# Redesigning a nanobody against a DUF4144 family protein

The target is a DUF4144 family protein from an unclassified Pseudoalteromonas.

Target sequence: MAKKPYPRLLVLDQSIEFIDSEETFNDSLHGLDEATKRDTFYILEDGQCFDLAGNKVTTLGMAELTALVQQQLIAEGQCCVSKLQLQDVSQAFSLLSEWA

Starting nanobody, numbered sequentially along the chain: QVQLQESGGGLVQAGSSLRLACAATGSFSSILTSGWYRQAPGKQRGMVAIINSGGRTKYADSVKGRFTISRDNAKNTVYLQMNSLKPEDTATYYCHAIALVDDGNGDILYHYWGQGTQVTVSS

In silico complex, binder last:
Amino acid sequence: MAKKPYPRLLVLDQSIEFIDSEETFNDSLHGLDEATKRDTFYILEDGQCFDLAGNKVTTLGMAELTALVQQQLIAEGQCCVSKLQLQDVSQAFSLLSEWA
Amino acid sequence: QVQLQESGGGLVQAGSSLRLACAATGSFSSILTSGWYRQAPGKQRGMVAIINSGGRTKYADSVKGRFTISRDNAKNTVYLQMNSLKPEDTATYYCHAIALVDDGNGDILYHYWGQGTQVTVSS
């Protein structure tokens, strides 16, 4: 199976997390039920999205990506992000990696 | 559209303190994360301390307990209080900020860097 590179963004339970290693990736997935695993996917730096089986899935739109990132930034203590509009996936990686 | 103005660098003896300041001016909606990076000759630029808009901080291991980052939102200024300075702290210190700038359709994210201020710590 072709292994996808790191870093990646893990989309799990309507949250988004920066992942920089296989160990951290596996730790985040530990103990999930099958319904949750079915809906879980990850995003590579080029914007391609894959499910946990490694199958390519539909890329996430910028509005949806922006919403996930906004929610995570708020959880990290950022304010004043309600009008943020991401221009590309690299901005999501940049914002989320600073506090990982 | 945003300019970062650093101040407070200089030449000091080991064990001294310095306070760096970085004022953001120009047209922006808000500053998200801002902070300080440093680069010594022959080294890569590295994070020293960052602070987000809610006041959460992160420090490099080499400066924990000696350096304190803070921000004054009314002045759009971030500070680095550097205590117990060591010769290995000698570097050019760069201010960095992630700013949101309204382009008429929402807030667009931009990265800004200052020009750098020299800190030299003699033994």
């Amino acid at each position: 199976m072709a292994k996808k590179p790191y870093p990646r963004l893990l989309v799990l339970d309507q949250s988004i997390e920066f992942i920089d290693s296989e160990e951290t990736f596996n730790d985040s997935l530990h103990g999930l039920d099958e319904a949750t695993k079915r809906d879980t996917f990850y995003i590579l730096e080029d914007g391609q999205c894959f499910d946990l089986a490694g199958n390519k899935v539909t890329t996430l739109g910028m509005a949806e990506l922006t919403a996930l990132v906004q929610q995570q930034l708020i959880a990290e203590g950022q304010c004043c992000v309600s009008k943020l509009q991401l221009q590309d996936v690299s901005q999501a990686f940049s914002l989320l990696s600073e506090w990982a | 559209q945003v300019q970062l103005q650093e101040s407070g660098g200089g030449l000091v003896q080991a064990g001294s303190s310095l306070r760096l300041a970085c004022a953001a001016t120009g047209s922006f909606s808000s500053i998200l994360t801002s902070g300080w990076y440093r680069q010594a000759p022959g080294k890569q630029r590295g994070m020293v301390a960052i602070i987000n808009s809610g006041g959460r901080t992160k420090y490099a291991d080499s400066v924990k307990g000696r350096f304190t980052i803070s921000r004054d939102n009314a002045k759009n200024t971030v500070y680095l209080q550097m205590n117990s300075l060591k010769p290995e702290d000698t570097a050019t210190y760069y201010c960095h900020a992630i700013a949101l700038v309204d382009d008429g359709n929402g807030d667009i994210l931009y990265h800004y860097w200052g020009q750098g201020t020299q800190v030299t710590v003699s033994s």

Every structure here is predicted, and every outcome is computed from those predictions rather than measured.

## Round 1: Isoleucine 50 to arginine, aspartate 107 to glutamate

Changing the binder's isoleucine 50 to arginine in CDR2 and aspartate 107 to glutamate in CDR3 weakens the modelled interaction. The starting design remains the incumbent.

Like Ile50, Arg50 rests against the target's Glu98 and Trp99, and it adds a salt bridge and a hydrogen bond to Glu98. However, the binder's Thr33 and Lys58 lose their bonds to that glutamate, so arginine may be displacing useful partners. Glu107 keeps the contacts of Asp107, but neither replacement is tested alone.

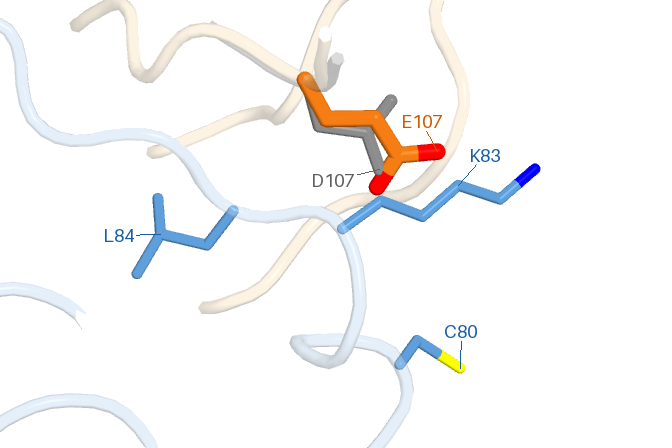
Aspartate 107 to glutamate, with the old side chain in gray, the new one in orange and the target's Cys80, Lys83 and Leu84 in blue. Throughout, dashed lines are the polar contacts of just the one model drawn; some don't hold up in repeat predictions, and the text doesn't count them.

## Round 2: Isoleucine 108 to tyrosine

With isoleucine 108 changed to tyrosine in CDR3, the design ranks lower and is set aside. Ile108 lies against the target's Gln87, and the larger ring reaches Gln85 as well. Meanwhile, the binder's His111 loses its hydrogen bond to target Ser94, suggesting that making room for the ring disturbs the loop.

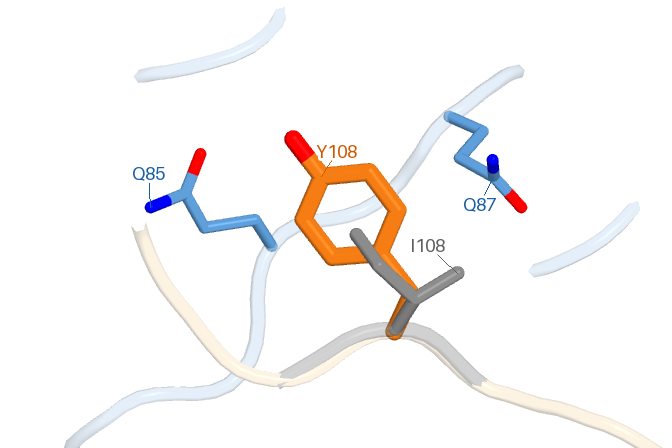
Isoleucine 108 to tyrosine, beside the target's Gln85 and Gln87.

## Round 3: Aspartate 102 to glutamate

Taking aspartate 102 to glutamate in CDR3 leaves the ranking about level, so the incumbent stays. Either acid only grazes the target's Lys83, and the extra length finds no new partner. The binder's Thr33 loses its hydrogen bond to target Glu98 at no evident cost.

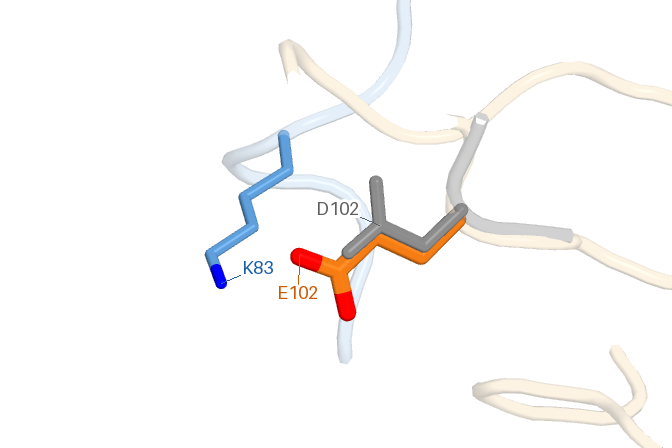
Aspartate 102 to glutamate, shown with the target's Lys83.

## Round 4: Serine 53 to asparagine, isoleucine 98 to asparagine

Together, serine 53 to asparagine in CDR2 and isoleucine 98 to asparagine in CDR3 make the modelled interaction stronger. Both are carried forward.

Ser53 hydrogen-bonds to the target's Gln78 and the backbone of Cys79. In this model, Asn53 keeps only the Cys79 bond but fits against both residues. Binder position 98 trades a nonpolar contact with target Leu95 for a hydrogen bond to target Glu98, a natural partner for an amide. Elsewhere, the binder gains packing on the target's Trp99 and loses contacts with Val81 and Gly77. The credit could belong to either replacement or both.

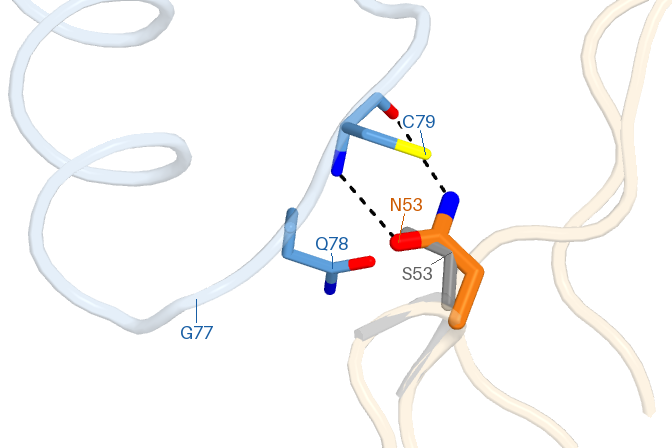
Serine 53 to asparagine, near the target's Gly77, Gln78 and Cys79.

## Round 5: Isoleucine 51 to valine, leucine 109 to methionine

Pairing isoleucine 51 to valine in CDR2 with leucine 109 to methionine in CDR3 makes little difference in silico, and neither is kept. Position 51 only skims the target's Trp99 in both designs. Met109 reproduces leucine's packing against target Gln91 and Leu95, along with its backbone hydrogen bond to Gln91. Nonpolar side chains of similar size seem able to do the same job here.

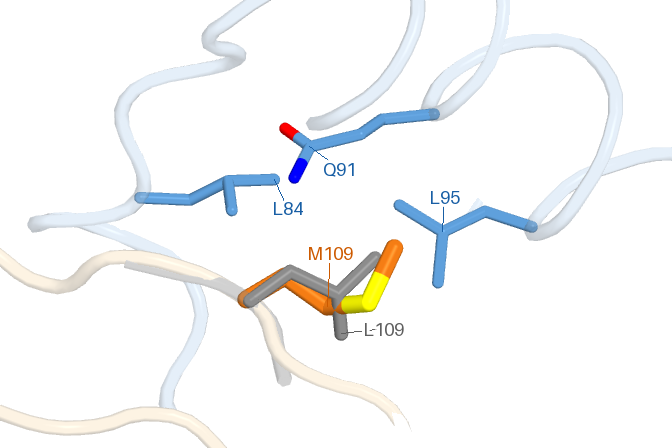
Leucine 109 to methionine, with the target's Leu84, Gln91 and Leu95.

## Round 6: Aspartate 107 to glycine

Changing aspartate 107 to glycine in CDR3 gives a design that underperforms in silico and is dropped. The backbone-to-backbone hydrogen bonds with the target's Lys83 and Gln85 survive, but glycine has no side chain to lay against Lys83. The binder's Asn105 also loses its bond to Gln85.

New contacts, from binder Leu100 to target Leu84 and from binder Asp102 to target Lys83, do not compensate. Lost packing and a more flexible loop are plausible causes.

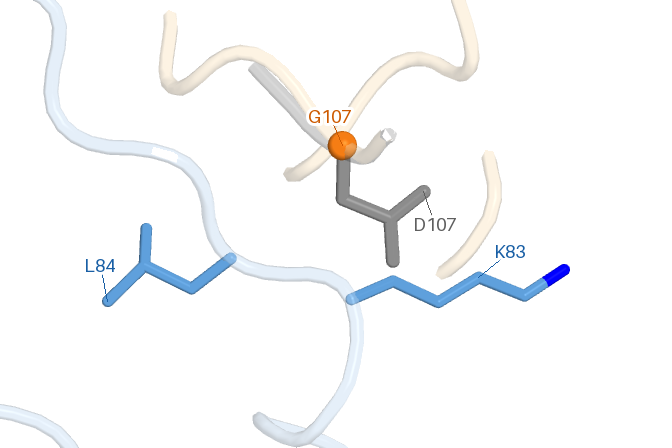
Aspartate 107 to glycine, next to the target's Lys83 and Leu84.

## Round 7: Glycine 106 to valine

One position earlier in CDR3, glycine 106 to valine ranks higher and becomes part of the incumbent. Glycine hardly meets the target's Lys83 and Gln85, whereas valine offers a branched side chain that sits against Gln85.

The binder's Leu32 and Leu100 now pack against target Val81, and its Asp102 forms a salt bridge with Lys83, although its Asn105 gives up a bond to Gln85. Valine may help both by adding contact surface and by restricting the loop's motion.

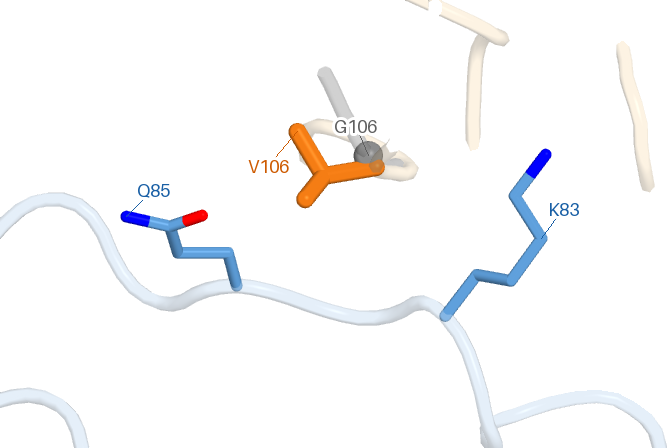
Glycine 106 to valine, alongside the target's Lys83 and Gln85.

## Round 8: Leucine 32 to phenylalanine

In CDR1, leucine 32 to phenylalanine makes the modelled interaction much weaker, so leucine stays. Both side chains touch the target's Val81, but with the ring present the binder's Thr33, Asn53 and Leu100 lose contacts with target Glu98, Gln78 and Val81, respectively. The only gain is a hydrogen bond from binder Arg56 to the backbone of target Glu76. Phenylalanine may be too bulky for this nonpolar spot.

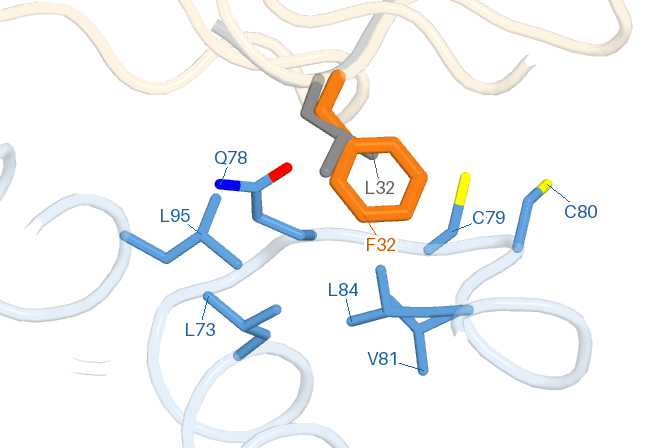
Leucine 32 to phenylalanine, among target residues including Gln78, Val81, Leu84 and Leu95.

## Round 9: Glycine 54 to alanine

After changing glycine 54 to alanine in CDR2, the design ranks about the same, and the incumbent holds. The added methyl group turns a glancing contact with the target's Gly77 into packing against Gly77 and Gln78. That gain may be offset elsewhere, as the binder's Leu32, Thr33 and Asn52 lose contacts with target Val81, Trp99 and Glu76, respectively.

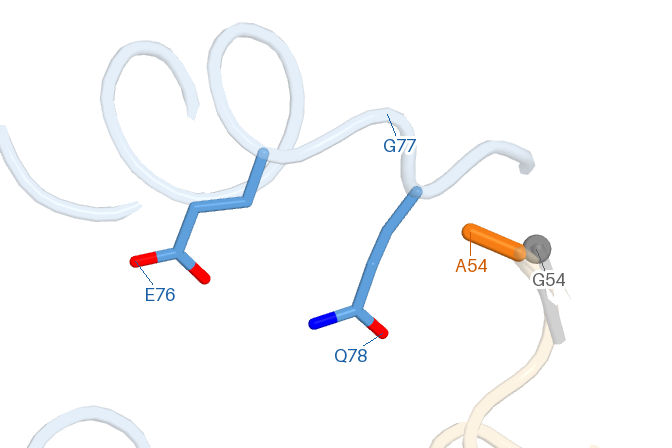
Glycine 54 to alanine, by the target's Glu76, Gly77 and Gln78.

## Round 10: Asparagine 98 to glutamine

Lengthening the binder's asparagine 98 to glutamine in CDR3 yields a design that outperforms the incumbent in silico and takes its place. Asn98 hydrogen-bonds to the target's Glu98, while Gln98 only brushes target Ser94, Leu95 and Glu98.

The target's Glu98 now bonds to the binder's framework residue Tyr37 and parts from its Thr33, and binder Leu100 loosens from target Val81. The switch to Tyr37 may be favorable, but the contacts do not clearly explain the gain.

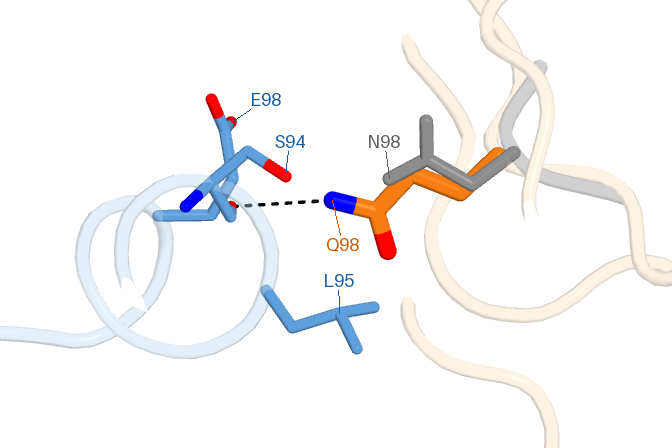
Asparagine 98 to glutamine in the binder, with the target's Ser94, Leu95 and Glu98.

## Round 11: Serine 30 to tyrosine

Serine 30 to tyrosine, in CDR1, leaves the modelled interaction essentially unchanged and is not adopted. Serine scarcely reaches the target's Cys80, while the tyrosine ring leans on it. No other contact changes, so extra packing at this spot appears to be worth little.

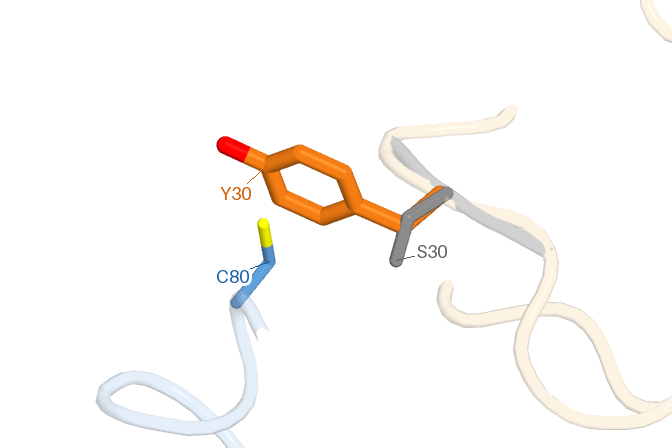
Serine 30 to tyrosine, beside the target's Cys80.

## Round 12: Asparagine 52 to lysine

The CDR2 replacement of asparagine 52 to lysine ranks far lower and is discarded. Asn52 hydrogen-bonds to the backbone of the target's Glu76 and nestles against Gln78 and Trp99. Lysine keeps the Gln78 contact but reaches instead for the backbone of target Leu95 and Ser97.

The binder's Thr33 loses its hold on Gln78 and Trp99, although its Tyr37 gains a bond to target Ala100. The long, charged side chain probably disrupts a network that a compact amide supports.

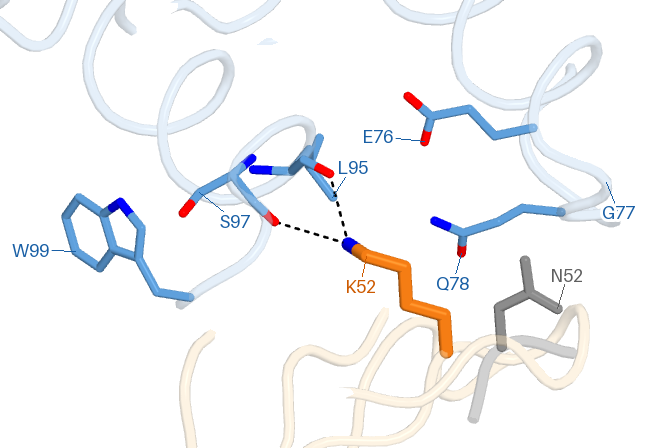
Asparagine 52 to lysine, amid target residues including Glu76, Gln78, Leu95, Ser97 and Trp99.

## Round 13: Threonine 33 to tyrosine

With threonine 33 changed to tyrosine in CDR1, the design underperforms by a wide margin in silico, and threonine is retained. Thr33 hydrogen-bonds to the target's Gln78 and Trp99 and packs against the latter. Tyr33 gives up Gln78, bonds to target Glu76, Trp99 and the Leu95 backbone, and presses against Leu95, Glu98 and Trp99.

The binder's Leu32 and Gln98 gain hydrogen bonds too, so the contacts alone do not account for the drop. One possibility is that the ring strains a site better suited to a small residue.

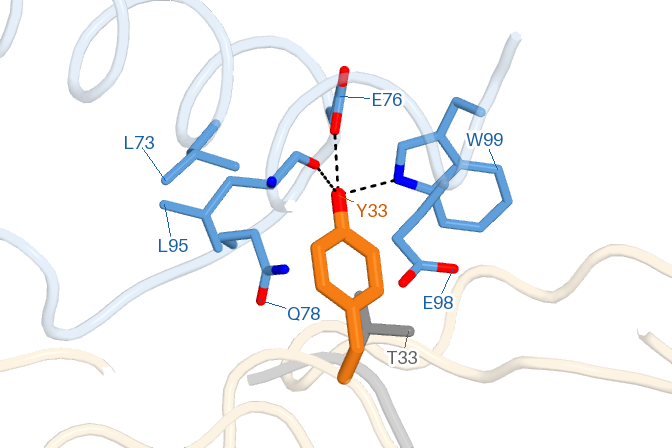
Threonine 33 to tyrosine, with target residues including Glu76, Gln78, Leu95, Glu98 and Trp99.

## Round 14: Leucine 32 to aspartate

When CDR1's leucine 32 goes to aspartate, the modelled interaction gets far weaker, and the incumbent stands. Packing against the target's Val81 gives way to faint contact with Gln78 and Leu95, though binder Leu100 picks up Val81.

The binder's Asn53, which hydrogen-bonds to target Gln78 in the incumbent, loses those bonds, and its His111 lets go of target Ser94. Burying a charge in nonpolar surroundings is probably costly. Together with the phenylalanine result, this suggests that position 32 needs both hydrophobicity and a particular size.

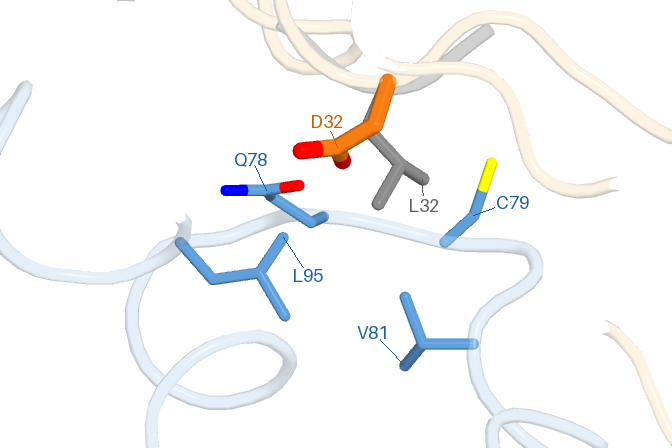
Leucine 32 to aspartate, near the target's Gln78, Cys79, Val81 and Leu95.

## Round 15: Leucine 100 to tyrosine

Leucine 100 to tyrosine, in CDR3, ranks far below the incumbent and goes no further. Leu100 makes only light contact with the target's Cys80, Val81 and Leu84. The tyrosine variant cannot be placed reliably on the target, so there are no new contacts to interpret. A large ring with a polar tip may simply not fit beside this nonpolar patch.

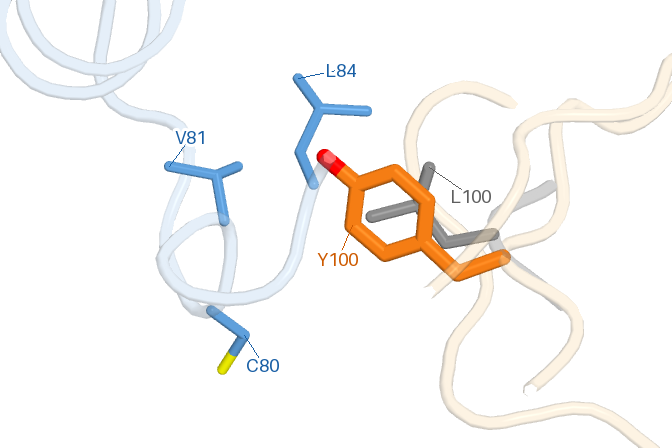
Leucine 100 to tyrosine, shown with the target's Cys80, Val81 and Leu84.

## Round 16: Asparagine 53 to aspartate

Switching asparagine 53 to aspartate in CDR2 weakens the modelled interaction, so asparagine remains. Asp53 keeps the packing and backbone hydrogen bond to the target's Gln78, holds on to the Cys79 backbone and adds a bond to that of Cys80. However, its side chain no longer bonds to Gln78. The two residues are similar in shape, so the likely cost is the added charge or the loss of the amide's hydrogen-bond donor.

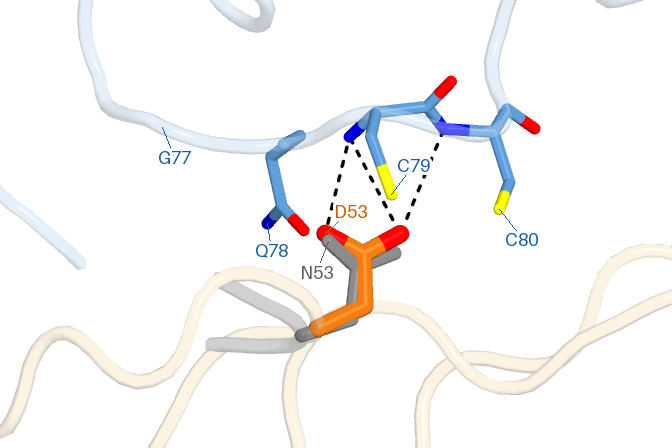
Asparagine 53 to aspartate, alongside the target's Gly77, Gln78, Cys79 and Cys80.

## Serine 53 to asparagine, isoleucine 98 to glutamine and glycine 106 to valine together

The best design overall comes from round 10. It carries Asn53, Val106 and Gln98, the last reached by way of asparagine. It ranks far higher than the starting nanobody, and its interface is predicted with confidence.

Final sequence: QVQLQESGGGLVQAGSSLRLACAATGSFSSILTSGWYRQAPGKQRGMVAIINNGGRTKYADSVKGRFTISRDNAKNTVYLQMNSLKPEDTATYYCHAQALVDDGNVDILYHYWGQGTQVTVSS

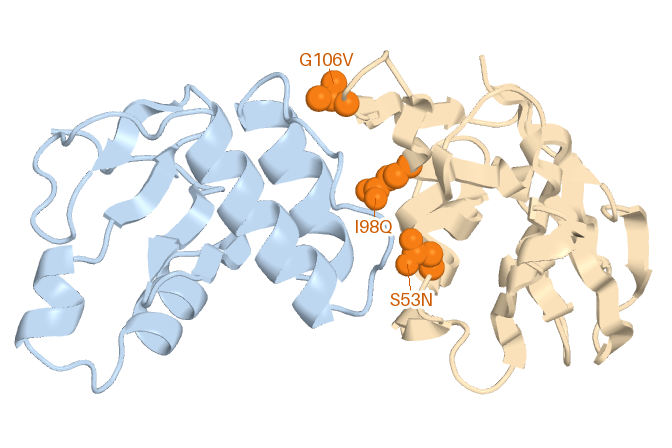
The final complex, with the target in pale blue, the binder in pale orange and the side chains that differ from the start as orange spheres.

## What this target wants from a binder

Around the target's Gln78 and Trp99, the predictions favor compact, uncharged polar side chains: the binder's Thr33, Asn52 and Asn53. The binder's Ile50, Arg56 and Lys58 supply further packing against Trp99, and its Tyr37 bonds to target Glu98. Near the target's Val81, leucine is preferred at binder positions 32 and 100. At binder position 98, glutamine ranks above asparagine despite making little direct contact.

Further along CDR3, the models favor backbone pairing between Asp107 and the target's Lys83 and Gln85, with valine preferred to glycine at 106 and aspartate preferred to glycine at 107. The binder's Asp102 supplies an acid for Lys83, its Ile108 and Leu109 lay nonpolar side chains along target Gln87, Gln91 and Leu95, and its His111 bonds to target Ser94.

The predictions disfavor the aromatic replacements tried at binder positions 32, 33, 100 and 108, and the charges tried at 32, 52 and 53. Extra packing at 30 or 54 brings no clear benefit. Against this target, a replacement that adds contacts of its own can still rank lower, so each is best judged by its effect on the whole modelled interface.